# Side-chain variation in a minibinder against a bacterial RNA 2',3'-cyclic phosphodiesterase

The target was a bacterial RNA 2',3'-cyclic phosphodiesterase: MRTFIAIDLDESLKTALETLTGEFRPLAGSVRWVGKTGMHLTLKFLGEISETDAVRVSSALEEVAPRHRVFALVLEGTGAFPPGRSDPRVLWVGVVPGPPLLALQEDVEREMEKLGFEREKRRFHPHLTLGRVKFPSRLDLLVQELEKHRAEKFGEMSVRKFTFFQSTLKPSGAEYTVLKELGLA

The starting minibinder had the sequence: RRINPDDARDIERLKEEVRRHAKTLTDAYAFIRAKFAELGQAEAYDKLPSDFFDEIDQIFMGTDER

Backbone model:
Amino acid sequence: MRTFIAIDLDESLKTALETLTGEFRPLAGSVRWVGKTGMHLTLKFLGEISETDAVRVSSALEEVAPRHRVFALVLEGTGAFPPGRSDPRVLWVGVVPGPPLLALQEDVEREMEKLGFEREKRRFHPHLTLGRVKFPSRLDLLVQELEKHRAEKFGEMSVRKFTFFQSTLKPSGAEYTVLKELGLA
Amino acid sequence: RRINPDDARDIERLKEEVRRHAKTLTDAYAFIRAKFAELGQAEAYDKLPSDFFDEIDQIFMGTDER
Repeated sequence: MRTFIAIDLDESLKTALETLTGEFRPLAGSVRWVGKTGMHLTLKFLGEISETDAVRVSSALEEVAPRHRVFALVLEGTGAFPPGRSDPRVLWVGVVPGPPLLALQEDVEREMEKLGFEREKRRFHPHLTLGRVKFPSRLDLLVQELEKHRAEKFGEMSVRKFTFFQSTLKPSGAEYTVLKELGLA
Repeated sequence: RRINPDDARDIERLKEEVRRHAKTLTDAYAFIRAKFAELGQAEAYDKLPSDFFDEIDQIFMGTDER
């Protein structure tokens, strides 16, 4: 089963992000925008694992959750990858990498490494994808609009839990199933 | 070797190849597209699941910032 560990956004933030992308949509016809079901902050991708490993992961995450208190997740700034170009590939909103979020992500990495999952070697850059460019194109106006908001606060939520998800490919796109919800202290 | 975008093992194998060969997000997307083109599977690129790209984005975010 394909699996990952993530913080799912609350409905109010998902609606705010849909409003935000609605402002960008007229500036770019070549973008596939992310829907509400894809609006989560992934802490770690585990890839394809067995049902036995899924049980081991769930048990380890139950030990992680009580070590972390409820904290605020803050969305701030919009941007594009690669930066500084008019032909971006990915459009995103930033997540402030506050100490509680970084501590949770590091604890997840450490505990999954104990189960044999390789640590991600690259720096954690928390973000939410707003959309992906379908084909190479010049998006000067969209990039300018994203830059206007690069320091703007878009909202926040209390993180009270994180979730262990299964991803299943369906003809209608990826379907996400909750394997375990982990409540913070 | 052909890639089945509905096969989880093929997706994992492709992810590992991208991790090994790409240094930036731009390189990662170019590598994936070139891989399918080399295999004669250009249409299968469009069938890759969105969570595969979510993972690629997470890995390489910030890598083009220099």

All structures were computed rather than measured, and every effect on binding was likewise a prediction drawn from the modelled interface.

## Helix 4 opposite target Arg2 and Arg132

The first trial introduced F52A+F53R into the template, meaning the best design so far and here the starting sequence, and greatly loosened predicted binding. In binder helix 4, Phe52 had grazed target Arg2, while Phe53 had rested against target Arg132. The variant could not be placed reliably on the target. An arginine beside Arg132 may have been repelled, and alanine removed most of the neighbouring side chain, but the two effects could not be separated.

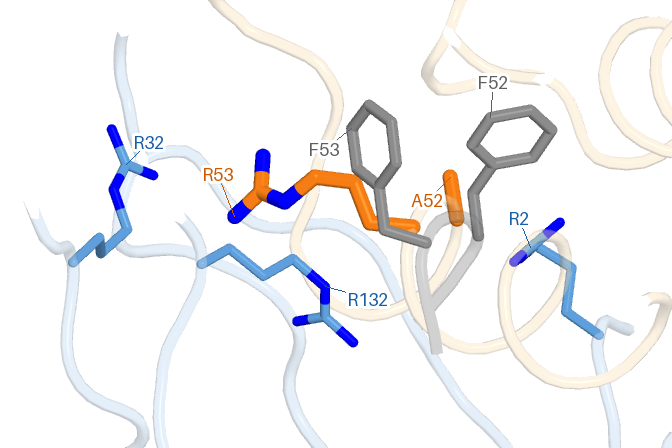
F52A+F53R laid onto the template's pose near target Arg2, Arg32 and Arg132, with old side chains in gray, new ones in orange and target residues in blue. Dashes in these pictures mark polar contacts in a single prediction; only those that persist from model to model count as bonds in the text.

In the predictions, D54E+D57M appeared to compromise binding. Both helix 4 aspartates had formed salt bridges with target Arg132, with Asp54 also lying against target Phe45 and Asp57 against target Val90. No dependable model of the new complex emerged. Glutamate kept the charge on a longer side chain and methionine removed it, so the pair plausibly disturbed a closely fitted arrangement of acids around the arginine.

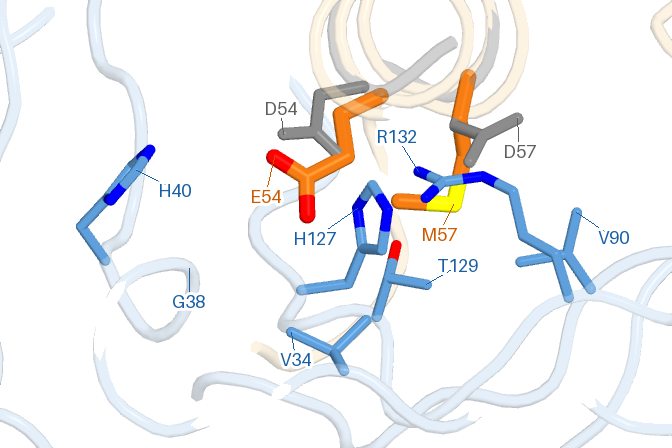
D54E+D57M laid onto the template's pose, with target residues including His40, Val90, Thr129 and Arg132.

The F52Q+D57M variant was also a weaker predicted binder than the template. It replaced the binder ring near target Arg2 with a polar amide and again removed the charge that binder Asp57 had offered target Arg132. Its binding mode was uncertain. The recurrence of D57M suggested that this salt bridge mattered, although that change was never examined alone.

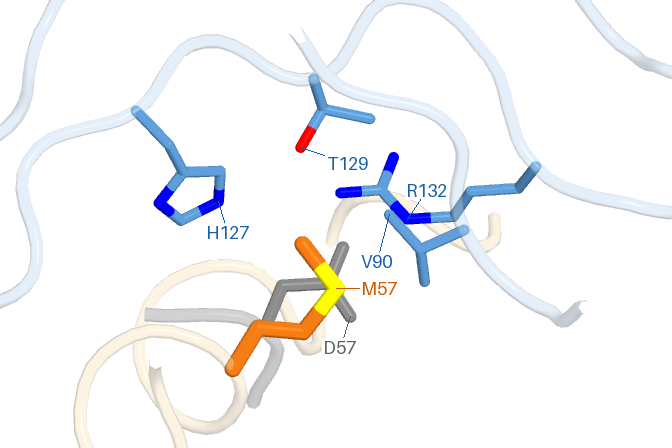
D57M laid onto the template's pose among target Val90, His127, Thr129 and Arg132.

## Helix 1, the loops and the contact with target Phe45

With A8H, computed affinity stayed about level with that of the template, and the change was not kept. Ala8, in binder helix 1, had sat against target Arg2, whereas histidine only brushed target Glu48. The site seemed able to accommodate the larger ring without drawing any benefit from it.

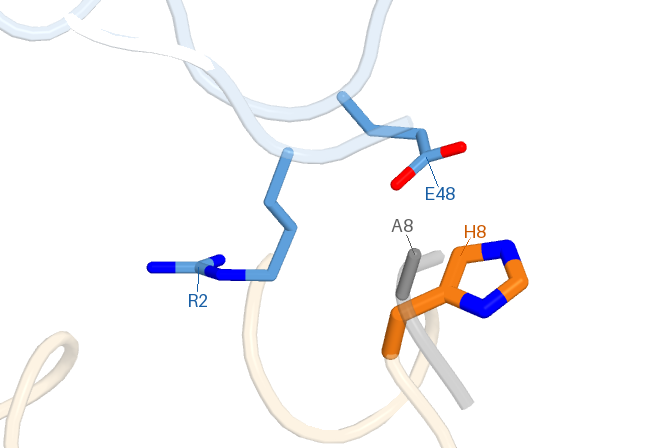
A8H beside target Arg2 and Glu48.

The next change, E55W, weakened the modelled interaction. Glu55 of binder helix 4 had lain against target Phe45, and with tryptophan there the binder had no well-defined position on the target. Although an indole can stack on a phenylalanine, it may have been too bulky for this space, or the lost negative charge may have been useful on a surface rich in arginines.

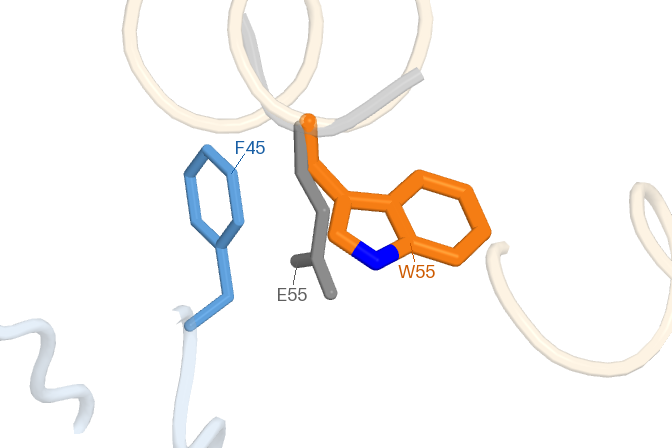
E55W beside target Phe45.

Built into the template, K15R left predicted binding essentially intact. Lys15 of binder helix 1 had made no lasting contact with the target, and arginine only just reached target Gly47, while binder Ile11 came to lie against target Leu169. Exchanging one long cation for another at the rim of the interface apparently mattered little, and lysine was retained.

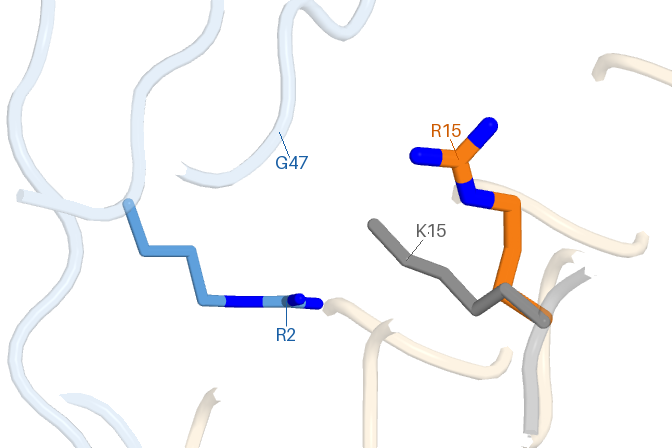
K15R with target Arg2 and Gly47.

By computation, D6E+E65Y appeared to impair binding. Both positions lay in loops near the ends of the binder, where Asp6 had lightly touched target Leu169 and Glu65 had skimmed target Phe81 and Pro83. The variant yielded no trustworthy complex. Such faint original contacts did not explain the loss or indicate which change was responsible.

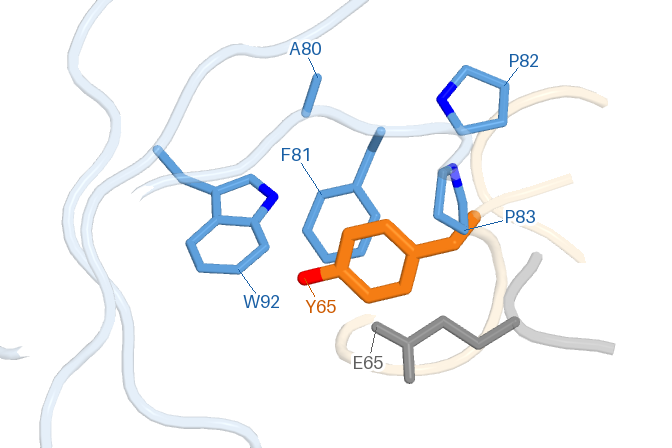
E65Y laid onto the template's pose near target Phe81, Pro82, Pro83 and Trp92.

The P49Y variant was predicted to be a far weaker binder than the template. Pro49, in the binder loop leading into helix 4, had rested on target Leu169, and its replacement left the docking unresolved. Proline provides a compact nonpolar surface and restricts the backbone, so tyrosine may have crowded the leucine or unsettled the entry into the helix.

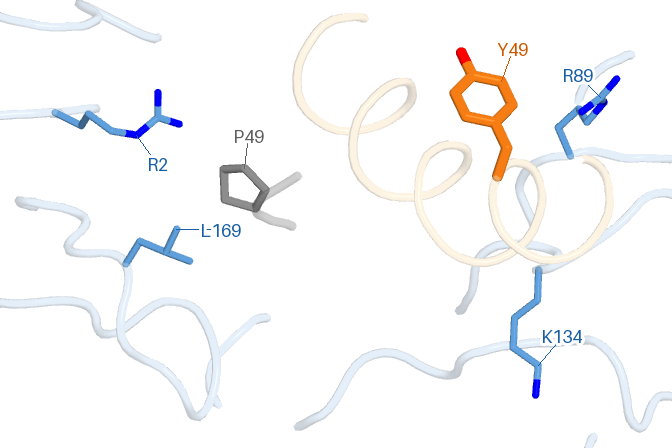
P49Y laid onto the template's pose with target Arg2, Arg89, Lys134 and Leu169.

## Packing against target Arg132, Arg2 and Phe81

The computed affinity of the F53M variant rose far above that of the template, and it became the new template. Methionine lay against target Arg132, as phenylalanine had. Nearby, binder Tyr29 shifted its packing from target Val90 to Arg132, while binder Arg19 lost its salt bridge with target Glu120. A flexible, uncharged side chain may have fitted around the arginine better than a rigid ring, although the contacts alone did not account for so large a gain.

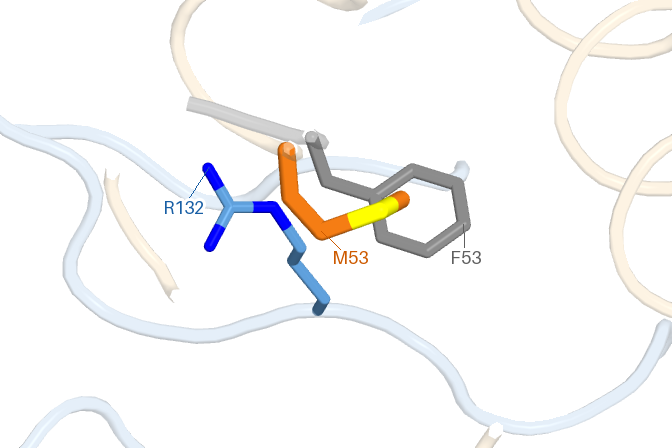
F53M beside target Arg132.

Added to this design, I11L strengthened the predicted interaction and was carried forward. Ile11 of binder helix 1 had packed against target Arg2, which leucine scarcely touched. Elsewhere, binder Arg9 met target Glu48, binder Tyr29 regained target Val90 as binder Leu25 left it, and binder Asp51 formed a backbone hydrogen bond with Arg2. Because the direct contact diminished, the benefit probably came from the differently branched side chain letting other residues settle against the target.

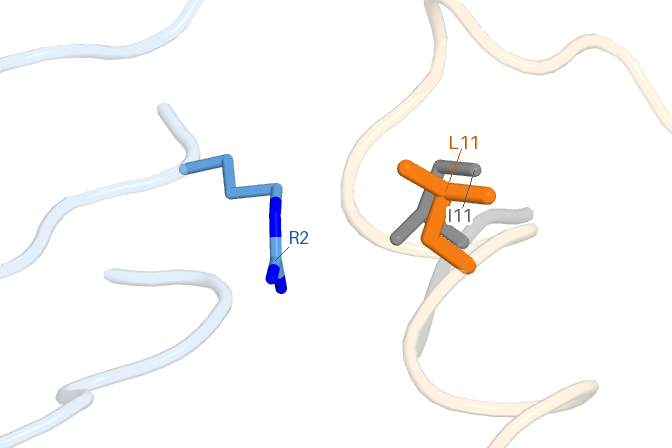
I11L beside target Arg2.

Engineered into the template, D6G+M61I tightened predicted binding further, and both loop changes were kept. Binder Asp6 had by then been resting on target Leu169 and hydrogen bonding to its backbone, whereas glycine barely reached it. Binder Ile61 preserved the packing of methionine against target Phe81 and His125 but gave up target His127 and a backbone hydrogen bond with target Arg122. Further contacts lapsed elsewhere, so the improvement had no evident source at the interface. Greater backbone freedom from glycine or a better fit from the stiffer isoleucine were both possible, and neither was isolated.

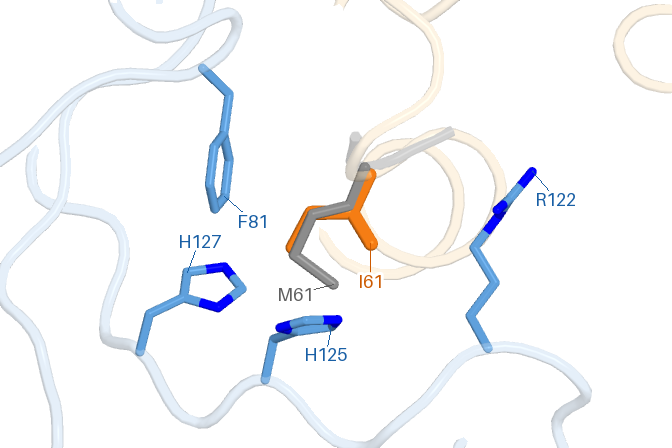
M61I among target Phe81, Arg122, His125 and His127.

## The surface around target Glu48, Phe45 and Arg89

In the models, A8K appeared to compromise binding. Binder Ala8 had been nestled against target Arg2 and Glu48, and lysine formed a salt bridge with Glu48 but no longer packed against Arg2. Binder Arg9 also lost Glu48, and binder Asp51 lost its backbone hydrogen bond with Arg2. Since histidine had been tolerated here in the starting design, the likelier difficulty was a full positive charge competing with Arg9, so that the new salt bridge came at the expense of existing contacts.

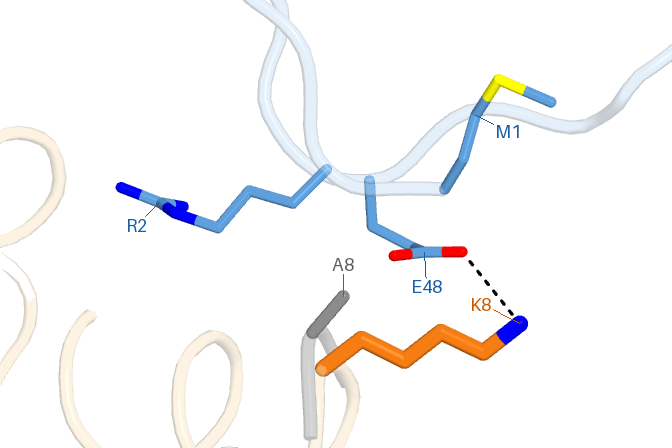
A8K with target Met1, Arg2 and Glu48.

The expected affinity of the Y45D+E55Y variant sank far below that of the template. Tyr45 of binder helix 3 had brushed target Arg89 and Lys134, whereas aspartate made no persistent contact. Binder Tyr55 still lay against target Phe45 but could not reproduce the salt bridge that Glu55 made with target Arg2 in this template. Binder Tyr29 lost its packing on target Arg132, binder Ser50 lost its hydrogen bond to the same residue, and binder Arg33 approached the like charge of target Arg89. The missing salt bridge was a plausible contributor, but either change could have caused the wider rearrangement.

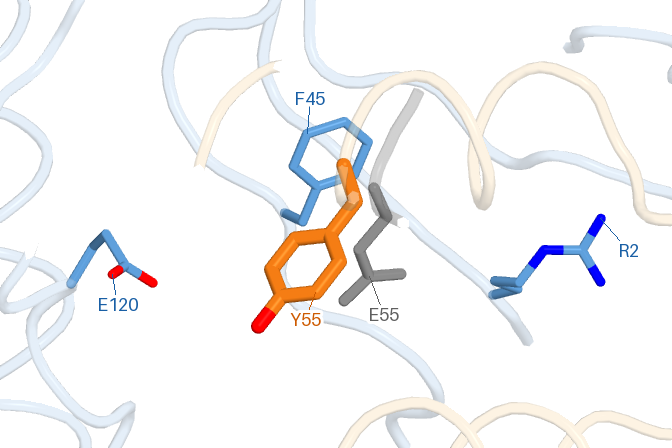
E55Y with target Arg2, Phe45 and Glu120.

T26Q left the strength of the modelled interaction much as it was and was not adopted. Thr26 of binder helix 2 had only skimmed target Pro82 and Arg85. The longer glutamine packed against target Pro82 and Arg89 and hydrogen bonded to the backbone of target Asp87, while binder Pro49 came away from target Leu169. The gains and the loss may have cancelled, or a hydrogen bond at the edge of the site may have offered little over one to water.

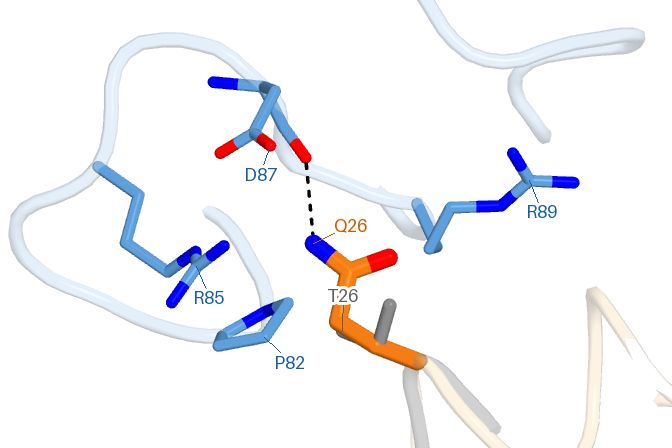
T26Q among target Pro82, Arg85, Asp87 and Arg89.

Introduced together, R9D+Q58K loosened predicted binding sharply. Arg9 of binder helix 1 had lain against target Glu48, whereas aspartate held no stable contact, and the hydrogen bond from binder Glu12 to the Glu48 backbone disappeared. In helix 4, Lys58 stayed against target Glu120 but lost the contact that glutamine had made with target Phe45. Repulsion between the new aspartate and Glu48, poorer coverage of Phe45, or both could have been responsible.

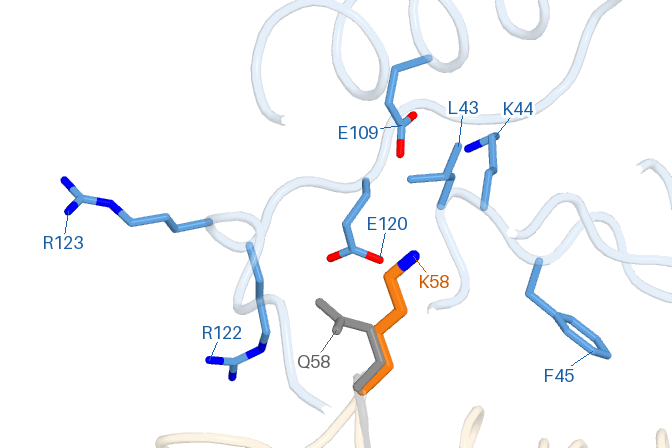
Q58K with target residues including Lys44, Phe45, Glu120 and Arg122.

## The start of helix 4 and target Arg2

According to the predictions, P49M+F52E severely compromised binding. Binder Pro49 had rested on target Leu169 and binder Phe52 on target Arg2, and without them no convincing bound arrangement was found. Glutamate might in principle have paired with the arginine, but any such attraction was insufficient. The outcome agreed with P49Y in suggesting a structural role for the proline, although the share due to position 52 remained unknown.

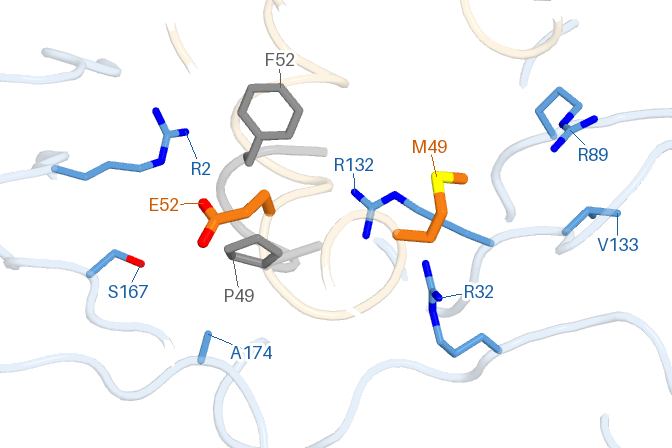
P49M+F52E laid onto the template's pose, with target residues including Arg2, Arg32, Arg132 and Ser167.

The E55R variant was a weaker binder than the template by prediction and was set aside. Arginine maintained the contact with target Phe45, but it replaced the salt bridge to target Arg2 with a like charge. Helix 1 also shifted its contacts, with binder Leu11 settling against Arg2 while binder Arg9 and Glu12 lost their interactions with target Glu48. Tryptophan, tyrosine and arginine had each removed the acid and added bulk at position 55, so charge, size or both probably mattered.

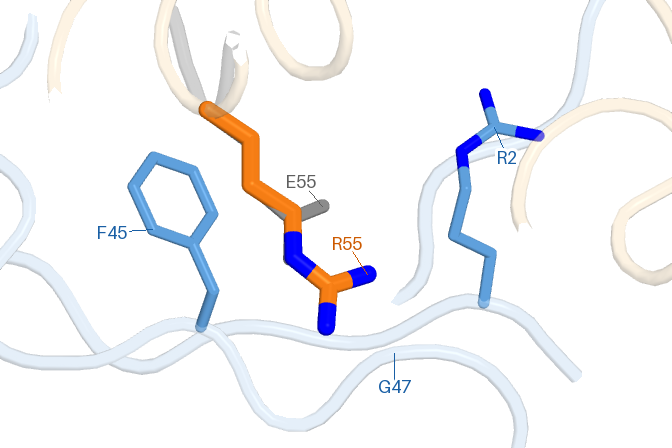
E55R with target Arg2, Phe45 and Gly47.

## The interface as a whole

The best design carried D6G+I11L+F53M+M61I and was predicted to bind far more strongly than the starting one, with a confidently modelled interface.

Its sequence was: RRINPGDARDLERLKEEVRRHAKTLTDAYAFIRAKFAELGQAEAYDKLPSDFMDEIDQIFIGTDER

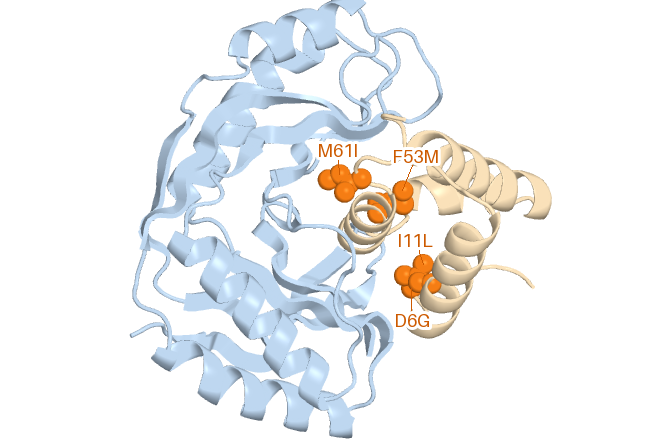
The whole final complex, with the target in pale blue, the binder in pale orange and the side chains that differ from the start as orange spheres.

The predictions favored an acidic helix 4 set against the target's arginines. Binder Asp54 and Asp57 paired with target Arg132, supported by hydrogen bonds from binder Tyr29 and Ser50, while binder Asp51 and Glu55 paired with target Arg2. Around these charges, the models preferred methionine to phenylalanine at binder position 53, leucine to isoleucine at 11, and proline at 49 against target Leu169. Glycine at 6 and isoleucine at 61, the latter against target Phe81 and His125, were favored as a pair. Keeping binder Arg9, Phe52, Asp54, Asp57 and Gln58 was supported only by combined changes.

The predictions disfavored lysine at binder position 8, bulky or positive replacements for Glu55, loss of Pro49, and variants that disturbed the acids around target Arg132. Longer side chains at the peripheral binder positions 15 and 26 reached further onto the target without a predicted gain. Overall, they favored keeping the acids opposite target Arg2 and Arg132 and refining the shape of the nonpolar side chains around them.